User: What chemical problem does this site on a Campylobacterales histidine kinase pose for a 67-residue minibinder?

Target sequence: MNINELDAELKGDGIVFLAYDGFLTQALIVAMTEALENESGTGNIGMTTSTNILTIFIELCQNMMNYSKYKKDLHMQDDSRGMILVGHDKKGQYYVLSRNLVDENDKKIITKKLEKIVSLDTDELRKYYRKMRKEGCDAHKKGAGIGFIEIARKCEKMIYSFEKVEDTYSFTIKAILKKAKDEKLKD

Starting binder: MPPRRPILIIFADPDIIYRRDRSRLIVRLRGPGGHPGTLLLPASDNDEDIEKKLKLAKKLIKIIQRR

Here is the predicted structure of the unmutated complex.
């Protein structure tokens, strides 16, 4: 994605407070997290919501690094790329959106994991999260299954799609956060 | 609708270029192998907020350049 395409996406949506497109490294993810903390530090965002935005941001960035098509096509370099966007709609509901190129095999893996997650109700998802976390607690978070489960637990809705692009797929996922509770409105 | 105060900040660096258009702070990065990256942050009319974002952008440059 180039700057003009990103600009067009931003004009049609609600307020955006961070967008990035390009190479991905762990150091860059950390630095962008600091930028997010600065942008989400308004008095209207509760601590739980801010923490959930950061968690989803990190998990989606890690997934893009795990499933990057460029990493496989450029076997002589370890280079991950993608786009990530953090904002809220005109109703104030927060979201994190990411997009990256994946191959057919990764599309199959991601689809299976996301279909599983969407099939689970709240209690089933909690049990599934606890099971998968126990099995993966000593692992260096390879694979998208654990990350997508953590994202799903914090979201009202996850919307995802694949668009075929030559020999690859453009994978887009939008994580729409749960609305903040109103328990603070009473006198 | 009055236009936003356009501030074009061009920060010449061998690997990094800054630019601000009417509504955004644009940070261009040069990653491993010369692969580009573009970071967009919302612009602000608040001088303190602009300074904070520029300081963060300079920190990003140092982190990336060490790798």
């Amino acid at each position: 994605m180039n700057i003009n395409e990103l600009d067009a996406e931003l004009k049609g949506d609600g307020i955006v407070f961070l967008a990035y497109d390009g190479f991905l490294t762990q150091a860059l993810i950390v630095a962008m997290t600091e930028a997010l903390e600065n942008e989400s530090g308004t008095g209207n965002i509760g601590m739980t919501t801010s923490t959930n935005i950061l968690t989803i941001f990190i998990e989606l960035c890690q997934n893009m690094m795990n499933y990057s098509k460029y990493k496989k096509d450029l076997h002589m370099q370890d280079d991950s790329r993608g786009m990530i966007l953090v904002g809220h709609d005109k109703k104030g509901q927060y979201y994190v959106l990411s997009r990256n190129l994946v191959d057919e095999n990764d599309k199959k893996i991601i689809t299976k994991k996301l279909e599983k997650i969407v099939s689970l109700d709240t209690d089933e998802l909690r049990k599934y999260y606890r099971k998968m976390r126990k099995e993966g607690c000593d692992a260096h978070k390879k694979g998208a299954g654990i990350g997508f489960i953590e994202i799903a637990r914090k979201c009202e809705k996850m919307i995802y799609s694949f668009e075929k692009v030559e020999d690859t797929y453009s994978f887009t996922i939008k994580a729409i956060l749960k609305k903040a509770k109103d328990e603070k409105l009473k006198d | 609708m009055p236009p936003r105060r356009p501030i074009l900040i061009i920060f010449a660096d061998p690997d990094i270029i800054y630019r601000r258009d009417r509504s955004r702070l644009i940070v261009r990065l040069r990653g491993p192998g010369g692969h580009p990256g573009t970071l967009l942050l919302p612009a602000s009319d608040n001088d303190e907020d602009i300074e904070k974002k520029l300081k963060l952008a300079k920190k990003l440059i140092k982190i990336i350049q060490r790798r």

Reply: The site combines an exposed strand edge with greasy side chains and scattered charges, so a binder must satisfy backbone hydrogen bonds while fitting a mixed surface. The starting design, our first reference, lays its third strand along that edge and its second helix against a target helix. All structures and outcomes here are unverified model predictions.

User: What happens if the binder has arginine 24 to alanine, in its second strand, and proline 42 to glutamate, in its third?

Reply: This mutant is inferior by the score, with no reliable pose. Arg24 loses its salt bridge to target Asp7 and its packing on Leu10. Pro42 had rested on target Phe17 and Glu39, where a glutamate might meet repulsion.

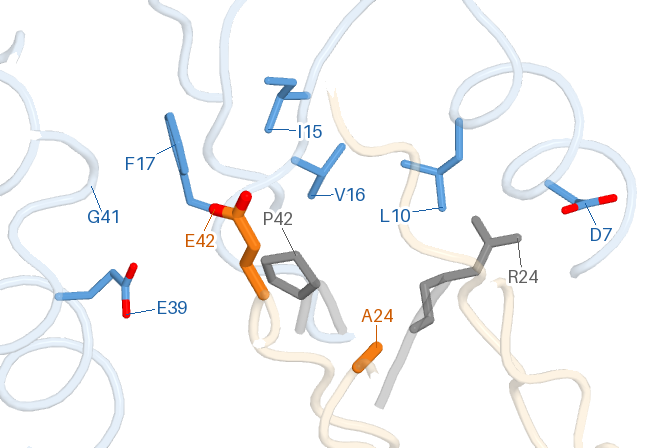
Proline 42 to glutamate and arginine 24 to alanine near target Asp7, Leu10, Phe17 and Glu39, with old side chains gray, new ones orange and target residues blue. These views use one predicted model apiece and draw its polar contacts as dashes; the text follows the consensus of the predictions, so the two can differ.

User: And arginine 24 to histidine with leucine 29 to lysine, both in the second strand?

Reply: Predicted binding is reduced, and the pose is uncertain. Histidine is unlikely to reproduce the salt bridge, while lysine brings charge where Leu29 had touched target Phe23.

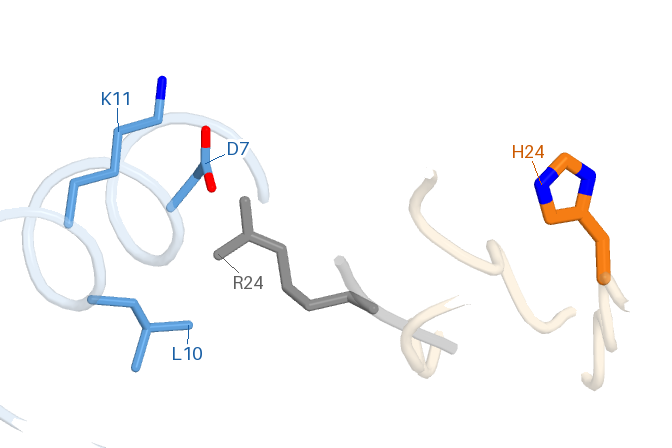
Arginine 24 to histidine, overlaid on the reference pose, near target Asp7, Leu10 and Lys11.

User: What about glycine 37 to alanine in the third strand, with leucine 56 to isoleucine in the second helix?

Reply: The pair is predicted to be beneficial and becomes the reference. Ala37 only grazes the target, as glycine did, and Ile56 loosens its contact with target Ala35. The pose shifts: binder His35 replaces Leu29 and Pro32 against target Phe23, and binder Leu60 reaches target Met32. Alanine may stiffen the strand, though neither swap is isolated.

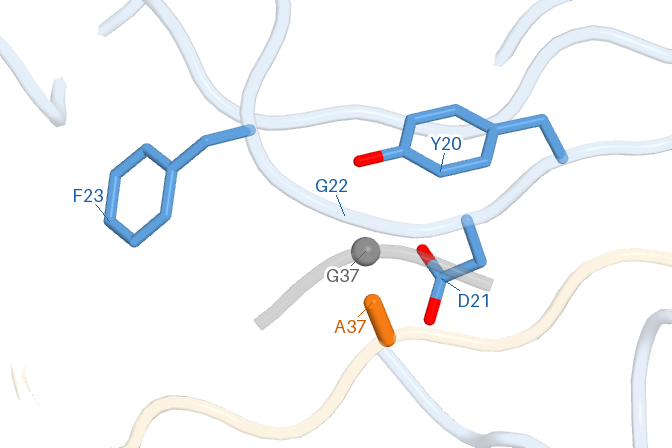
Glycine 37 to alanine beside target Tyr20, Asp21, Gly22 and Phe23.

User: Alanine 37 to serine, plus leucine 40 to valine in the same strand?

Reply: Predicted binding is essentially unchanged, so the reference stays. Ser37 meets target Tyr20. Val40 keeps the backbone hydrogen bond and packing with target Ala19 and adds Leu10, but binder Arg24 loses its salt bridge. Gains and losses may cancel.

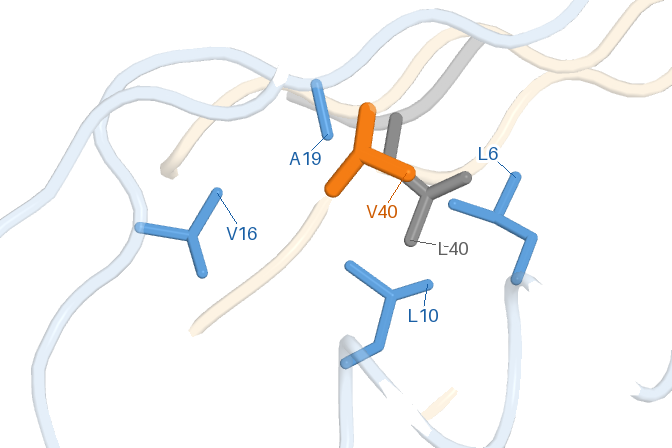
Leucine 40 to valine among target Leu6, Leu10, Val16 and Ala19.

User: How about leucine 39 to histidine and leucine 40 to aspartate?

Reply: The mutant is far inferior by the score and has no dependable pose. These leucines had lain against target Tyr20 and Ala19, respectively. Burying polar groups there probably costs more than it returns.

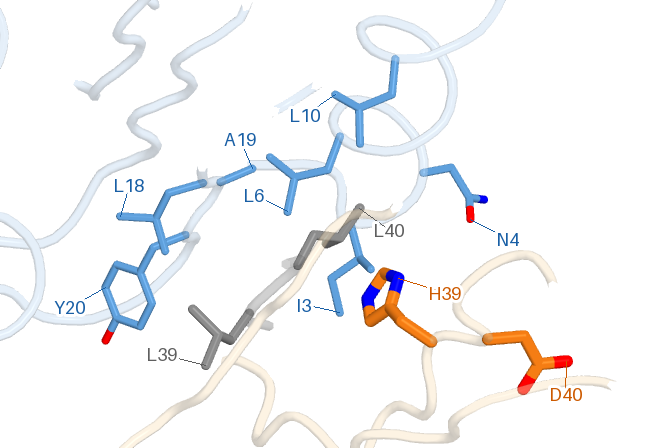
Leucine 39 to histidine and leucine 40 to aspartate, overlaid on the reference pose, near target Leu6, Leu10, Ala19 and Tyr20.

User: Threonine 38 to tryptophan in that strand, with leucine 60 to alanine in the helix?

Reply: Predicted binding is greatly reduced, with the placement unresolved. Thr38 had touched target Ile3 and paired with the Asp21 backbone, where tryptophan may be too bulky. Alanine would also give up much of Leu60's cover over target Ala31 and Met32.

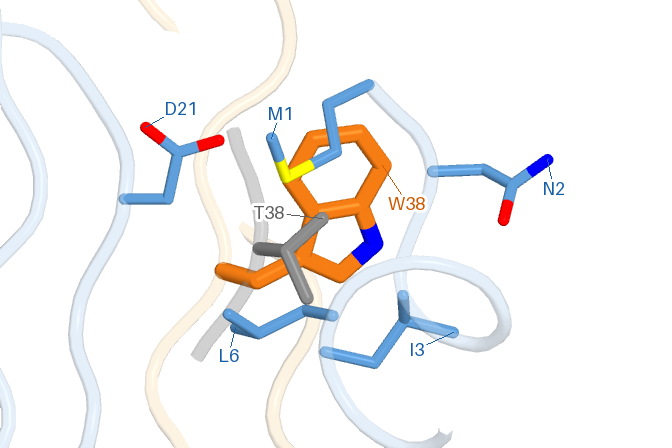
Threonine 38 to tryptophan near target Ile3, Leu6 and Asp21.

User: What of proline 14 to alanine in a loop and proline 32 to alanine in the second strand?

Reply: They are predicted to be deleterious. Neither position holds a steady target contact before or after, yet the pose moves, parting binder Arg24 from target Asp7 and binder Thr38 from target Ile3. The prolines may help shape the binder.

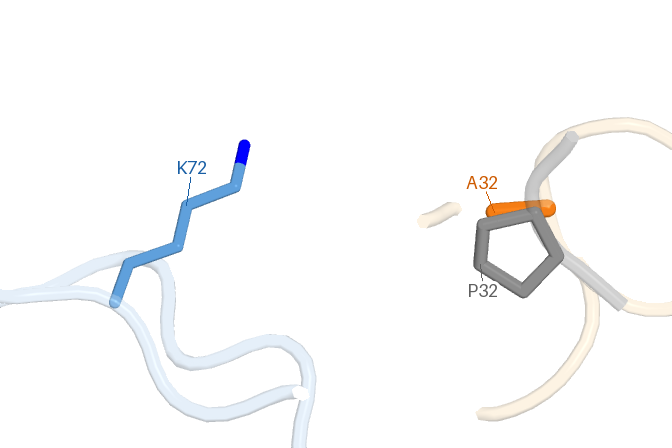
Proline 32 to alanine, with target Lys72.

User: Arginine 24 to glutamate with leucine 39 to tyrosine?

Reply: This combination is predicted to be strongly deleterious, and no pose is trustworthy. Glutamate would face target Asp7 with a like charge in place of a salt bridge, and tyrosine may crowd Leu39's spot against target Tyr20.

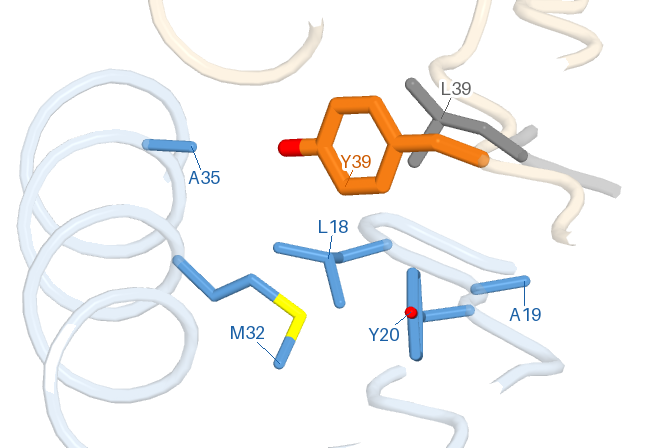
Leucine 39 to tyrosine near target Leu18, Tyr20, Met32 and Ala35.

User: Leucine 41 to methionine in the third strand, and arginine 67 to asparagine at the tail?

Reply: Predicted binding is sharply reduced. Leu41 had nestled against target Leu18, whereas methionine only brushes it and Phe17. Position 67 makes no lasting contact either way, so the lost packing is the likelier cause.

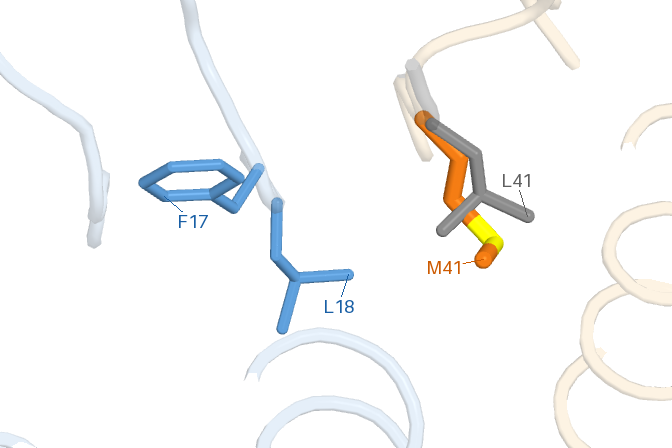
Leucine 41 to methionine beside target Phe17 and Leu18.

User: And proline 36 to aspartate, in the same strand, with leucine 41 to valine?

Reply: By the score, this mutant is much inferior. Asp36 keeps the backbone hydrogen bond to target Arg81, but the shorter Val41 trades target Leu18 for Glu39, a poorer hydrophobic partner. Binder Leu60 and Ile64 also lose target Met32 and Tyr20, respectively.

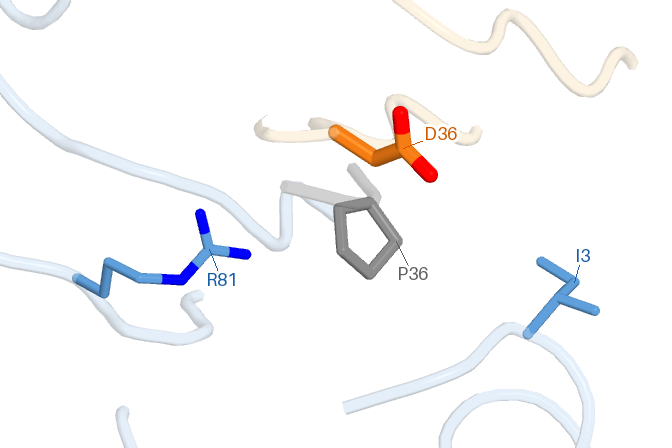
Proline 36 to aspartate near target Ile3 and Arg81.

User: Glycine 33 to tyrosine in a loop, with isoleucine 64 to methionine in the helix?

Reply: The predicted effect is strongly deleterious. Tyr33 gains target Phe23, and Met64 keeps target Tyr20 and Leu28, although binder Ile63 loses Leu28. These contacts hardly explain so large a drop.

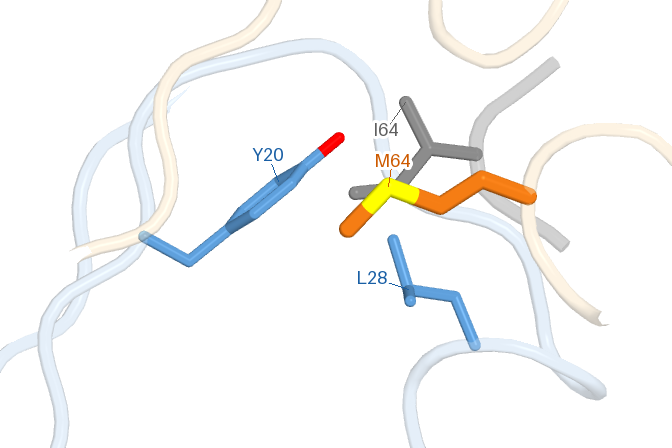
Isoleucine 64 to methionine against target Tyr20 and Leu28.

User: Leucine 40 to asparagine with arginine 67 to glycine?

Reply: The mutant is inferior by the score. Asn40 retains the backbone bond and packing with target Ala19, and Gly67 just skims target Thr25. An amide may simply suit the greasy surroundings of position 40 less well.

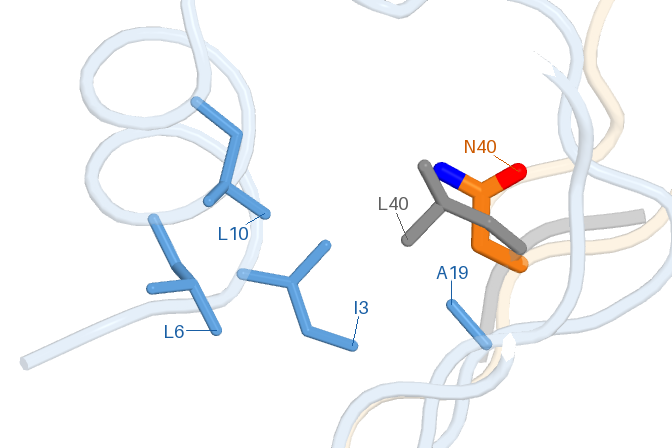
Leucine 40 to asparagine among target Ile3, Leu6, Leu10 and Ala19.

User: Alanine 37 to leucine with leucine 40 to lysine?

Reply: Predicted binding is greatly reduced, with no convincing pose. Leucine may not fit where Ala37 lay near target Tyr20 and Gly22, and lysine brings charge to the hydrophobic patch around target Ala19.

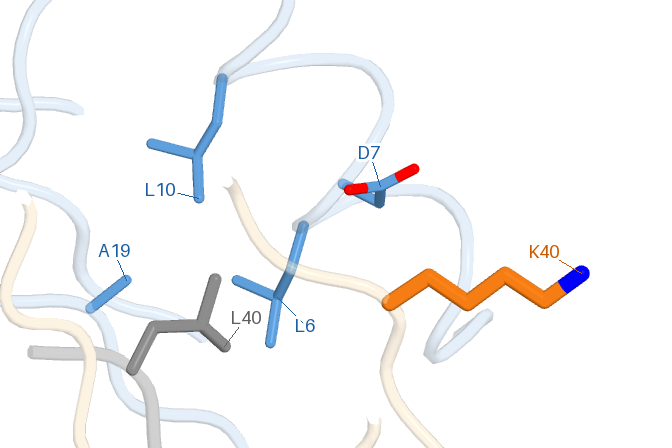
Leucine 40 to lysine, overlaid on the reference pose, near target Leu6, Asp7, Leu10 and Ala19.

User: Proline 42 to tyrosine, with isoleucine 63 to valine in the helix?

Reply: This mutant is superior by the score and becomes the reference. Pro42 had touched target Val16, Phe17 and Glu39. Tyr42 lies against target Ile15 and Phe17 and adds a backbone hydrogen bond with Phe17. Proline lacks an amide hydrogen, so replacing it plausibly extends the strand pairing. Val63 keeps target Ala27 and Leu28, but its share of the gain is unknown.

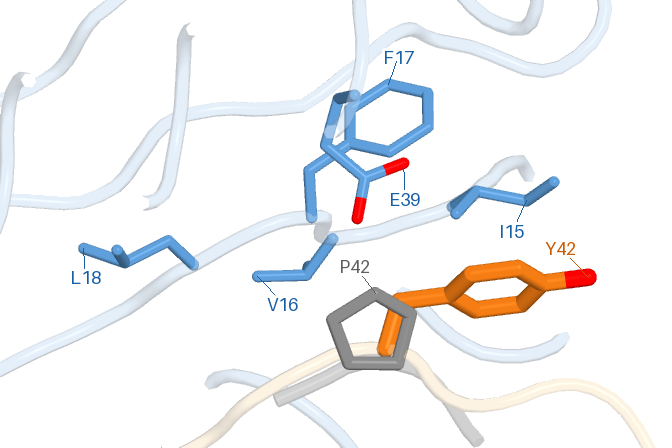
Proline 42 to tyrosine beside target Ile15, Val16, Phe17 and Glu39.

User: Leucine 41 to isoleucine with isoleucine 64 to methionine?

Reply: Together they are predicted to be highly deleterious. Ile41 makes only glancing contact with target Leu18, suggesting that leucine's shape matters. Met64 again keeps its partners, but the pose shifts and brings binder Asp49 near the like-charged target Glu39.

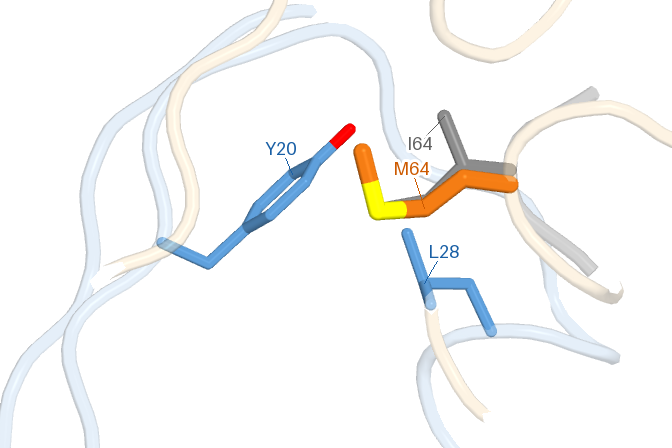
Isoleucine 64 to methionine beside target Tyr20 and Leu28.

User: Leucine 41 to aspartate, with lysine 52 to valine in the helix?

Reply: Predicted binding is much reduced, and the binder finds no settled position. Lys52 had only a faint touch on target Asn38 and Thr42, so putting a charge against target Leu18 seems the larger problem.

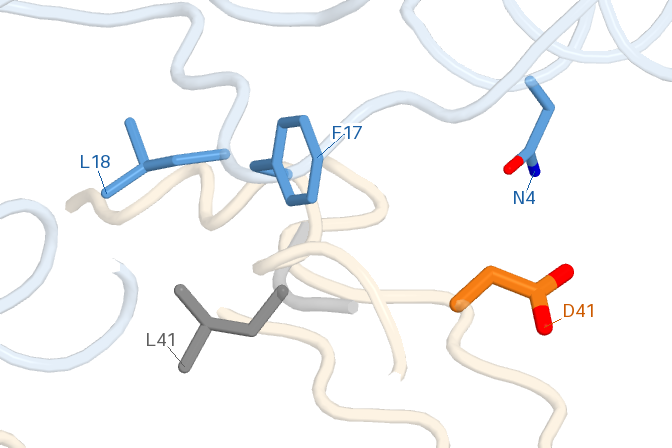
Leucine 41 to aspartate, overlaid on the reference pose, near target Phe17 and Leu18.

User: Arginine 24 to leucine with leucine 40 to valine?

Reply: Predicted binding is greatly improved, and both swaps are kept. Leu24 gives up the salt bridge with target Asp7 and rests on Leu10. Val40 moves from target Ile3 and Val16 to Leu6 and Ala19, keeping its backbone bond, while binder Leu39 regains target Tyr20. Hydrophobic packing may be worth more here than an exposed ion pair. Valine appeared earlier in a neutral mutant, which points toward Leu24, but the background differed and the swaps may cooperate.

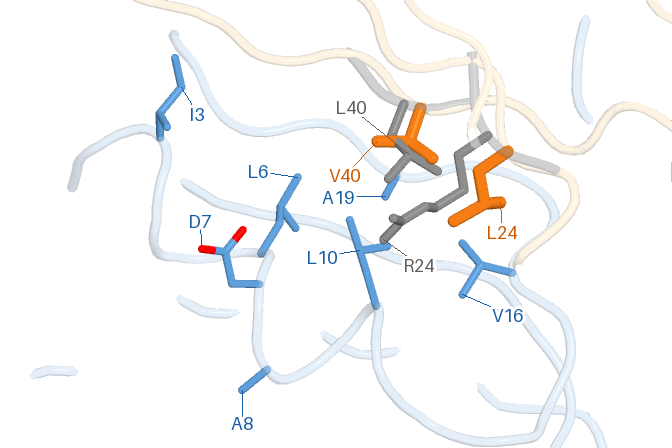
Leucine 40 to valine and arginine 24 to leucine near target Leu6, Asp7, Leu10 and Ala19.

User: Which design is best overall?

Reply: That last mutant, which is far superior to the start by the score and has a confidently predicted interface. It carries Leu24, Ala37, Val40, Tyr42, Ile56 and Val63.

Final binder: MPPRRPILIIFADPDIIYRRDRSLLIVRLRGPGGHPATLVLYASDNDEDIEKKLKIAKKLIKVIQRR

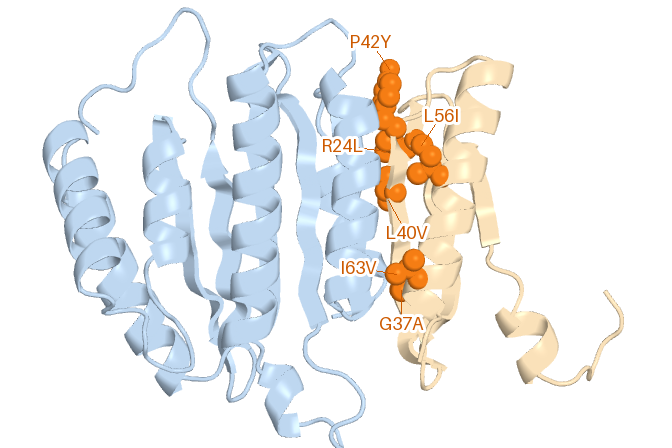
The final complex, with the target pale blue, the binder pale orange and side chains that differ from the start as orange spheres.

User: So what does this target want from a binder?

Reply: The predictions favor a strand whose positions 38, 40 and 42 pair with the backbone of target Asp21, Ala19 and Phe17. Along it, they favor a small residue at 37, leucine at 39 against target Tyr20, a compact hydrophobe at 40, leucine specifically at 41 against target Leu18, and tyrosine at 42 over target Ile15 and Phe17.

Beside that strand, they favor leucine at 24 on target Leu10. On the binder's helix, aliphatic residues at 60, 63 and 64 cover target Ala27, Leu28, Ala31 and Met32, while Lys53 keeps a salt bridge with target Glu39.

They disfavor polar or charged side chains at 39 to 41, bulk at 37 and 38, and methionine at 64. Since every swap came with a partner, these preferences remain inferences, best supported at 40 and 41.